The target is a CinA domain-containing protein from Alphaproteobacteria.

Target sequence: MVDNQVMRVLDAFRRQSLRIVTAESCTGGLIAAALTEIGGSSDAVEGGFVTYSNALKQSALGVQAATLQIHGAVSEATVAEMAEGALRSAPDASVSIAVSGVAGPGGGSPDKPVGLVCFGWMRRGHAALSAARNFPGDRRAVRAATVGYALTLLEQIAADASD

Starting minibinder sequence: MRYRVGIEPAYRLNPNTYRIEPANEYEADSERAAIRKGVEDLKRPQREDPDLYVVEIVYLRDGVRIRGTARKTLDELEEYLR

Backbone model:
């Protein structure tokens, strides 16, 4: 399933000369790993960042201290800034995808329950976009669903770009 | 797909901060059409010229609310609409 989805993403990005950079927190690199599992991915994948700590989100991706203070690391504001920072730091990339979430088993709150994952993405020259999802299941299930939805977003970006 | 767009004038207070004024919201079946409505309102006289505009976009895709925010000068907005 994920392998077929990755193939669709890579094919679409190669056809349009689009290149992906990732900015991952809760997934720990699993999105980049999925994208690079299949040979030939170097034509469409620039690379990625794993910014697990808030300090690294700030220093590597330029996430603002105020954003983290006001909205927290798991927020649409934070992932939008992560996506912007990834594109700024990877000038040869044309698309960024960023994730930050509460994978569990701990770390949840009433406002940010386990399973909440925020997604940010940006196509160079366009506004950063964001969304939030709530995924069921344990830590492994939440991380896997996050990878799957990140790939879905990349498919949507490629579809929108071909129009 | 219905797009809701807000265009908020922003005035620089110091190198790192802006005073952002509330904006009208515009709805249309495309991002470009919603932005065009807002830019047409910006052509009205204002007390002072903003330094830039905060453009906020919200829409639903497959039941998921998607939002975006960008900072644009008037020239950049007009270029986008050309």
């Amino acid at each position: 399933m994920v392998d077929n989805q990755v193939m669709r993403v890579l094919d679409a990005f190669r056809r349009q000369s689009l290149r992906i950079v990732t900015a991952e927190s809760c997934t720990g690199g699993l999105i980049a790993a999925a994208l690079t599992e299949i040979g030939g991915s170097s034509d469409a994948v620039e690379g990625g960042f794993v910014t697990y700590s808030n300090a690294l989100k700030q220093s590597a991706l330029g996430v603002q201290a105020a954003t983290l203070q006001i909205h927290g690391a798991v927020s649409e504001a934070t992932v939008a800034e992560m996506a912007e920072g990834a594109l700024r730091s990877a000038p040869d990339a044309s698309v960024s995808i960023a994730v930050s979430g509460v994978a569990g088993p701990g770390g949840g709150s009433p406002d940010k329950p386990v399973g909440l994952v925020c997604f940010g993405w940006m196509r160079r020259g366009h506004a950063a976009l964001s969304a939030a999802r709530n995924f069921p299941g344990d830590r492994r299930a939440v991380r896997a669903a996050t990878v799957g939805y990140a790939l879905t977003l990349l498919e949507q970006i490629a579809a929108d770009a071909s129009d | 797909m219905r797009y809701r767009v807000g265009i908020e004038p922003a005035y620089r207070l110091n190198p790192n901060t802006y005073r952002i004024e509330p904006a009208n919201e515009y709805e249309a079946d495309s991002e470009r059409a919603a932005i065009r409505k807002g830019v047409e309102d910006l052509k009205r006289p204002q007390r002072e010229d903003p330094d830039l505009y905060v453009v906020e976009i919200v829409y639903l895709r497959d039941g998921v609310r998607i939002r975006g925010t960008a900072r644009k000068t008037l020239d950049e907005l007009e270029e986008y609409l050309r």

All structures here are computed, so every effect on binding is a prediction rather than a measurement.

## Variant 1

With D62E + R65Y + G68L, predicted binding is far weaker than for the starting design, the first incumbent. Originally, the binder's loop residue D62 grazes target Q156, while R65 and G68, in its fourth strand, skim the target strand from A128 to A131. The variant has no reliable placement, so even lightly touching positions may be constrained.

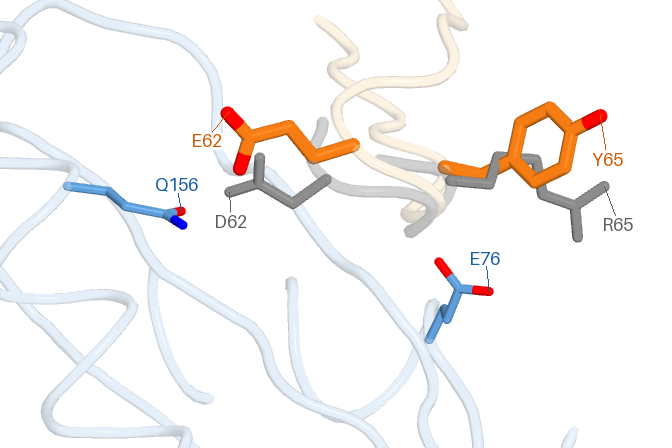
R65Y and D62E on the earlier design's pose near target E76 and Q156, with old side chains gray, new ones orange and target residues blue. These views use one predicted model apiece and draw its polar contacts as dashes; the discussion ignores those that don't recur across predictions.

## Variant 2

R61H + V64Y + I66L is much less likely to bind, by the model. In the incumbent, R61 lies against target Q156 and forms a salt bridge with target D160, V64 meets target R133, and I66 rests on target W121 and L129. No convincing complex emerges. Histidine is shorter than arginine and mostly neutral, and the other edits reshape hydrophobic contacts, so any could be responsible.

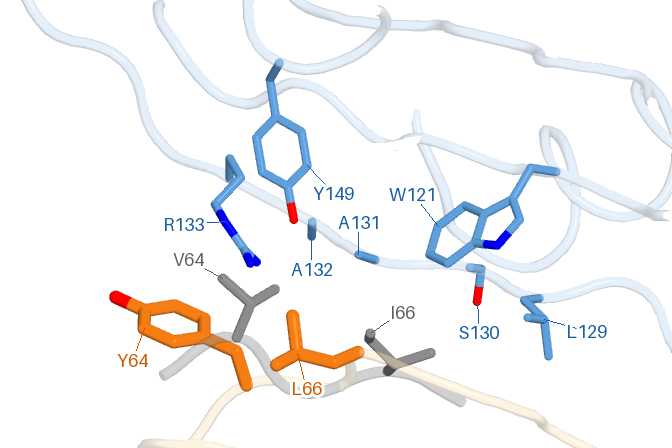
I66L and V64Y beside target W121, L129, R133 and Y149.

## Variant 3

D62P + R65E + R67L is greatly inferior by the score. Binder R67 normally makes a backbone-to-backbone hydrogen bond with target S130, as paired strands do. Leucine could keep that bond, yet the docking becomes uncertain. Removing two positive charges or stiffening the loop with proline might explain this.

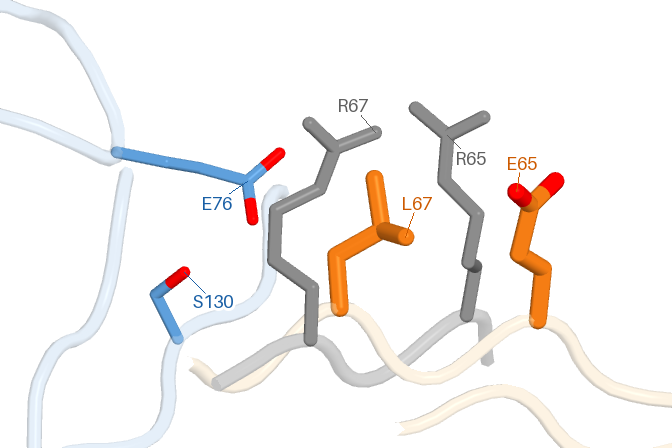
R67L and R65E, overlaid on the earlier pose, with target E76 and S130.

## Variant 4

Predicted binding falls sharply with R61Y + V64Y + T69W, and the model cannot settle on an arrangement. Tyrosine cannot reproduce the salt bridge from binder R61 to target D160. Large rings may also crowd the places where V64 meets target R133 and T69 brushes target A127 and A128.

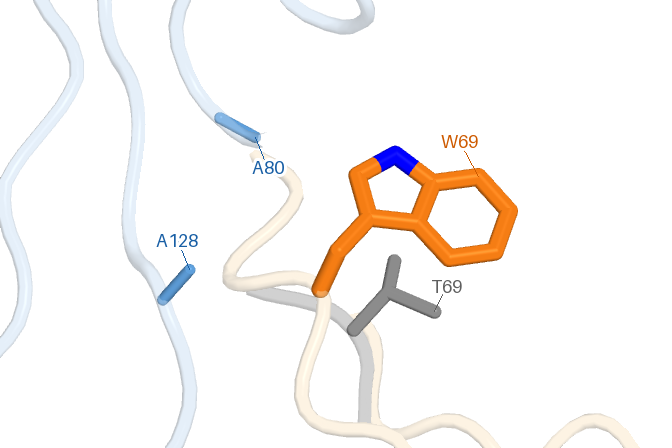
T69W, placed on the earlier pose, near target A80 and A128.

## Variant 5

Y59G + V64L + R65K is far less likely to bind, by the model, which finds no dependable fit. Binder Y59, in the third strand, only grazes target L129, but glycine there may destabilize the sheet. The conservative edits, facing the target strand from S130 to R133, cannot be cleared either.

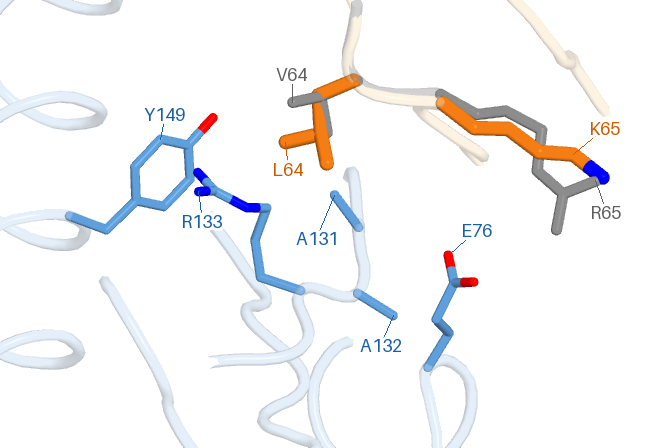
V64L and R65K near target E76, A131, R133 and Y149.

## Variant 6

For N24T + A33E + R67E, predicted binding is much weaker, and the complex is unresolved. Binder N24 and A33 have no lasting target contact, whereas R67 pairs with target S130. Reversing its charge near the acidic target E76 is a plausible cause, though effects on the binder's fold remain possible.

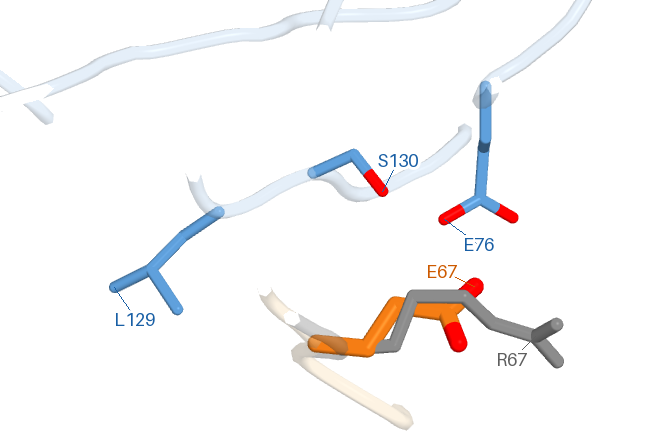
R67E, set on the earlier pose, with target E76, L129 and S130.

## Variant 7

R65Y + I66K + R67H is heavily inferior by the score, with no trustworthy placement. These edits rewrite the binder strand running beside target S130. Lysine brings a charge to where I66 covers the hydrophobic target W121 and L129, which is probably costly.

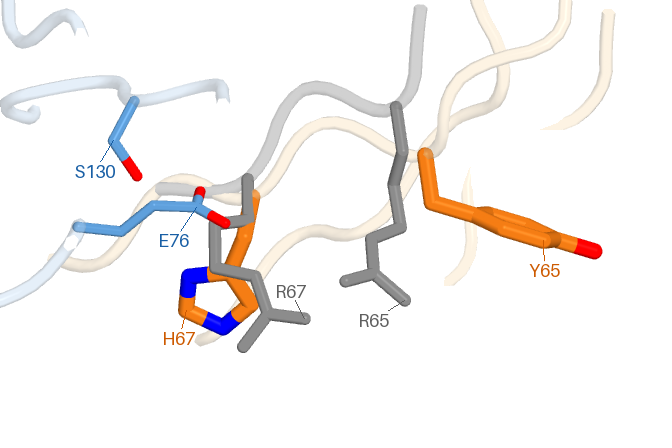
R67H and R65Y, superposed on the earlier pose, near target E76 and S130.

## Variant 8

Predicted binding is stronger with N16D + T69V + L74R, which becomes the incumbent. In the binder's first helix, D16 now brushes target I70 and H71, while R74 stays clear of the target. V69 keeps a light touch on target A128, and valine's preference for strands may help. Elsewhere, binder E31 reaches target L129, and R67 adds a hydrogen bond through its backbone to target S130. No single edit can be credited.

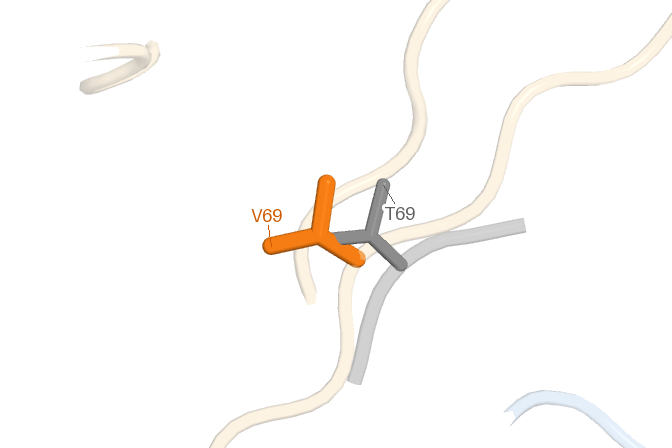
T69V, with no target residue close enough to draw.

## Variant 9

Y18F + E78D + Y80F leaves predicted binding about the same, and the incumbent stays. All three positions lie in binder helices and make no consistent target contact before or after, which fits the lack of effect.

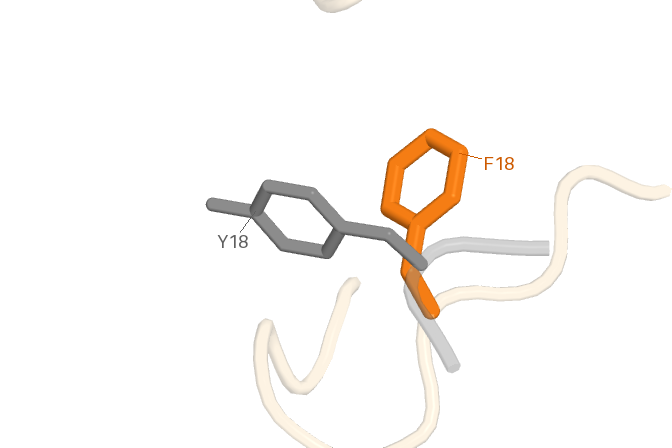
Y18F, with no target residue within drawing range.

## Variant 10

By the model, E31D + V64M + G68P is much less likely to bind, and its position is uncertain. Aspartate shortens the binder side chain that reaches target L129, and methionine replaces the compact valine against target R133. Proline lacks a backbone NH and may distort the strand beside target A128 and L129.

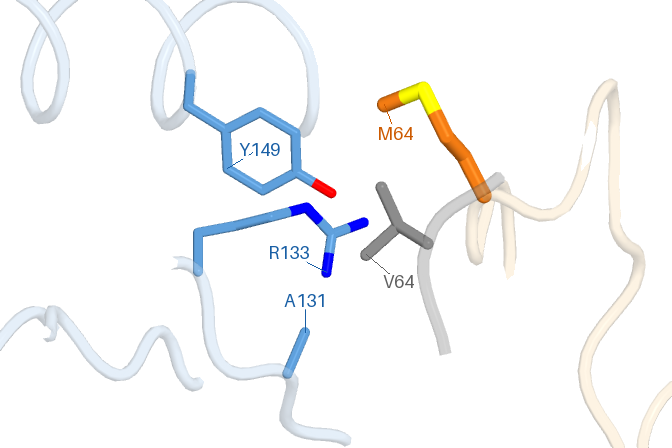
V64M among target A131, R133 and Y149.

## Variant 11

Y18F + E56R + K72R is superior by the score and becomes the incumbent. Binder F18 now rests against target A77, and R72 hydrogen-bonds to the backbone of G125 in a target loop. R56 makes no lasting contact. Y18F brought no gain in variant 9, so its value may depend on its companions.

Unedited binder residues respond too. P15 settles against target I70, and V69 pairs its backbone with that of target A128. R67 gains a salt bridge to target E76, giving up its extra bond to target S130. The interface appears to be secured along more of its length.

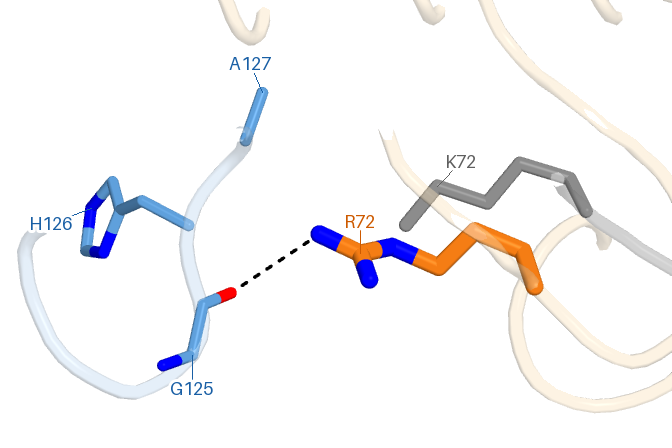
K72R beside target G125, H126 and A127.

## Variant 12

F18Y + I66L + R67K makes predicted binding far weaker, leaving no credible complex. Though conservative, each edit alters a contact: F18 with target A77, I66 with target W121 and L129, and R67 with target E76. Earlier designs dock with tyrosine at 18, so suspicion falls on leucine's different branching and lysine's shorter reach.

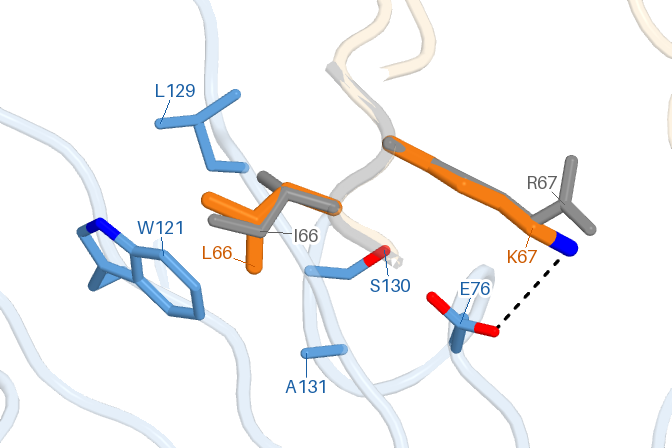
R67K and I66L with target E76, W121, L129 and S130.

## Variant 13

R67A + G68A + A70S is far inferior by the score, although it still docks. Binder A67 keeps the backbone pairing with target S130 but loses the salt bridge to target E76, which binder R65 takes up. A68 presses on target L129, while S70 loosens its contact with target A127. The hydrogen bonds from V69 to target A128 and R72 to target G125 disappear, suggesting that added bulk at 68 may lift this end of the strand.

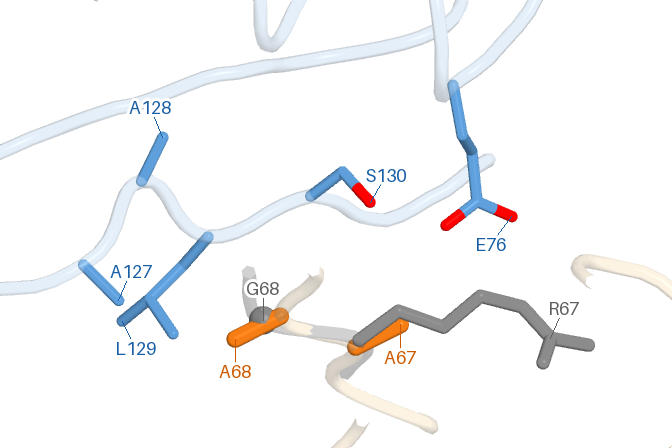
R67A and G68A near target E76 and A127 through S130.

## Variant 14

P15L + F18W + V69L is about as likely to bind as the incumbent, by the model, and is not kept. Binder W18 spreads across target H71, E76, A77 and A80. L15 still meets target I70 but loses proline's backbone hydrogen bond to target H71, and L69 preserves the pairing with target A128. Gains and losses may cancel.

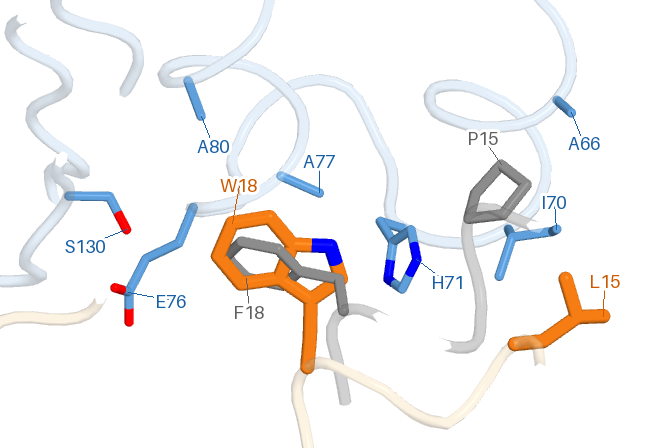
F18W and P15L with target I70, H71, E76, A77 and A80.

## Variant 15

Predicted binding drops steeply with P15Q + D62S + I66F, and no clear docking remains. Glutamine puts a polar group against target I70, and serine alters the loop near target Q156. Phenylalanine is hydrophobic like binder I66, but its ring may not fit against target W121 and L129.

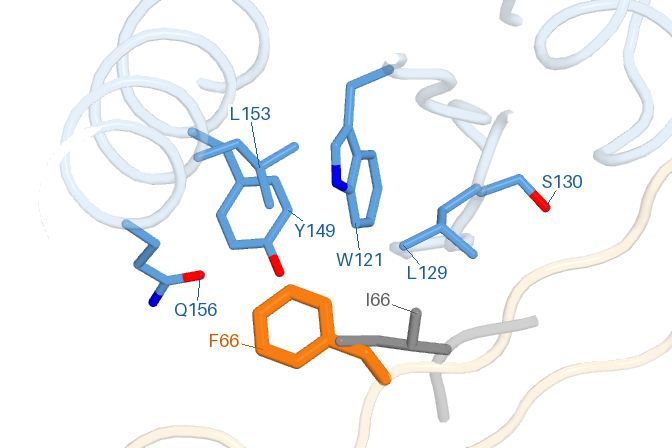
I66F among target W121, L129, Y149 and L153.

## Variant 16

R19T + G68L + V69M is inferior by the score. Binder T19 gives up a faint contact with target I70 and H71. L68 leans on target A127 and L129, and D62 gains a hydrogen bond to target Q156. However, M69 no longer pairs with target A128, A70 leaves target A127, and R72 releases target G125. As in variant 13, a side chain at 68 seems to hold the strands apart.

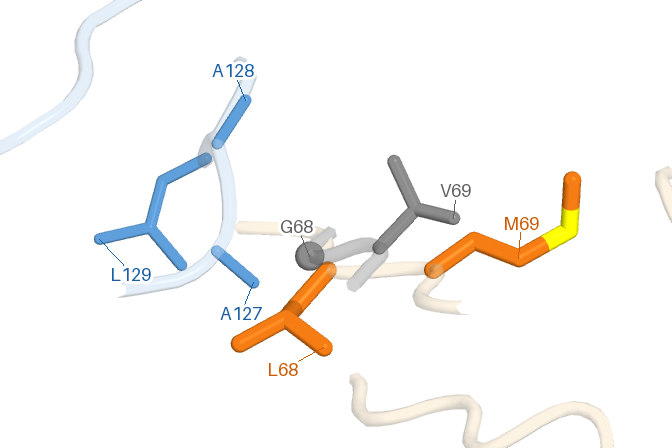
G68L and V69M beside target A127, A128 and L129.

## Variant 17

K43Y + I57L + E79A is more likely to bind, by the model, and takes over as the incumbent. Binder position 57, in the third strand, shifts its light contact from target L129 to A127, and binder E31 gains contact with target H126. Positions 43 and 79 remain off the interface. These small shifts do not clearly explain the gain.

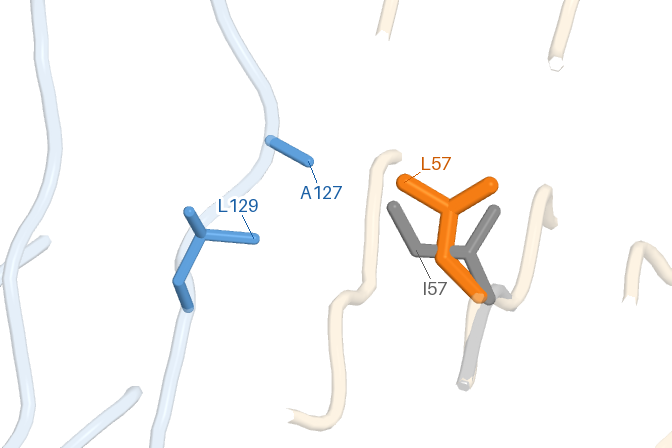
I57L near target A127 and L129.

## Variant 18

With R19F + R61H + I66P, predicted binding is far weaker and the placement unreliable. Phenylalanine enters near target I70 and H71, while histidine is unlikely to sustain the salt bridge to target D160. Proline probably disrupts both the binder strand and its contact with target W121 and L129.

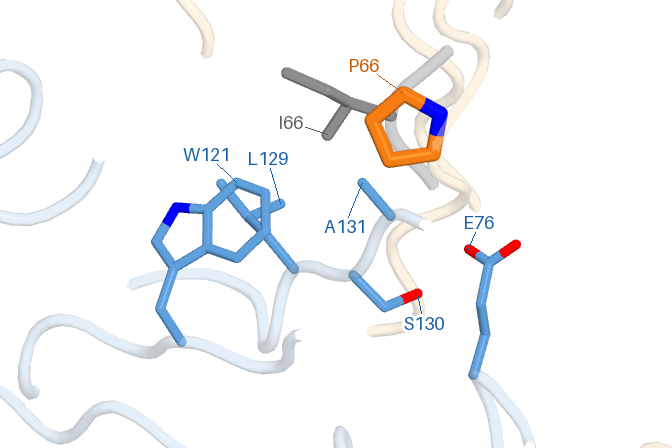
I66P, mapped onto the earlier pose, with target W121, L129 and S130.

## What the target wants

Variant 17 is the best design overall, carrying N16D + Y18F + K43Y + E56R + I57L + T69V + K72R + L74R + E79A. Its interface is modelled with confidence, and its predicted binding is far stronger than that of the start.

Final sequence: MRYRVGIEPAYRLNPDTFRIEPANEYEADSERAAIRKGVEDLYRPQREDPDLYVVRLVYLRDGVRIRGVARRTRDELEAYLR

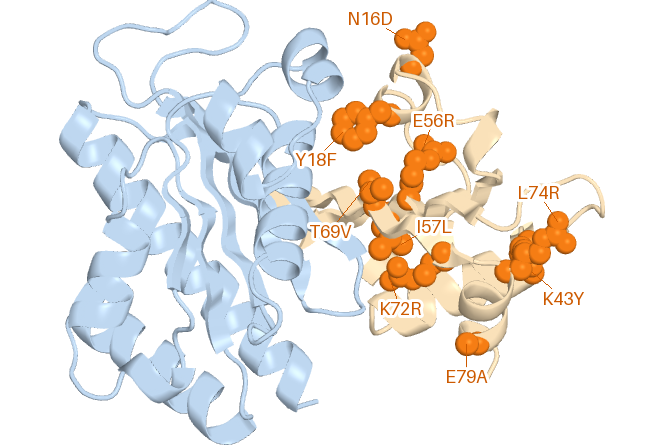
The final complex, with the target pale blue, the binder pale orange and side chains that differ from the start as orange spheres.

The predictions favor a binder strand that pairs with the target's strand, through the backbones of binder R67 and V69 to target S130 and A128. Along it, they favor compact nonpolar side chains: V64 against target R133, I66 against target W121 and L129, and A70 against target A127. Glycine at 68 appears to let the strands lie close.

Arginines supply the main polar links, with binder R61 reaching target D160, R67 reaching target E76, and R72 reaching the backbone of target G125. Around this core, nonpolar P15 and aromatic F18 cover target I70 and A77, while binder E31 lies against target H126 and A127 and hydrogen-bonds to the latter's backbone.

The predictions argue against proline in the pairing strand, any side chain at 68, and replacing R61, V64, I66 or R67, even with similar residues. Every variant touching those five positions fares worse, though always with accompanying edits, so individual blame remains an inference. The predicted gains come from keeping that core and adjusting its surroundings.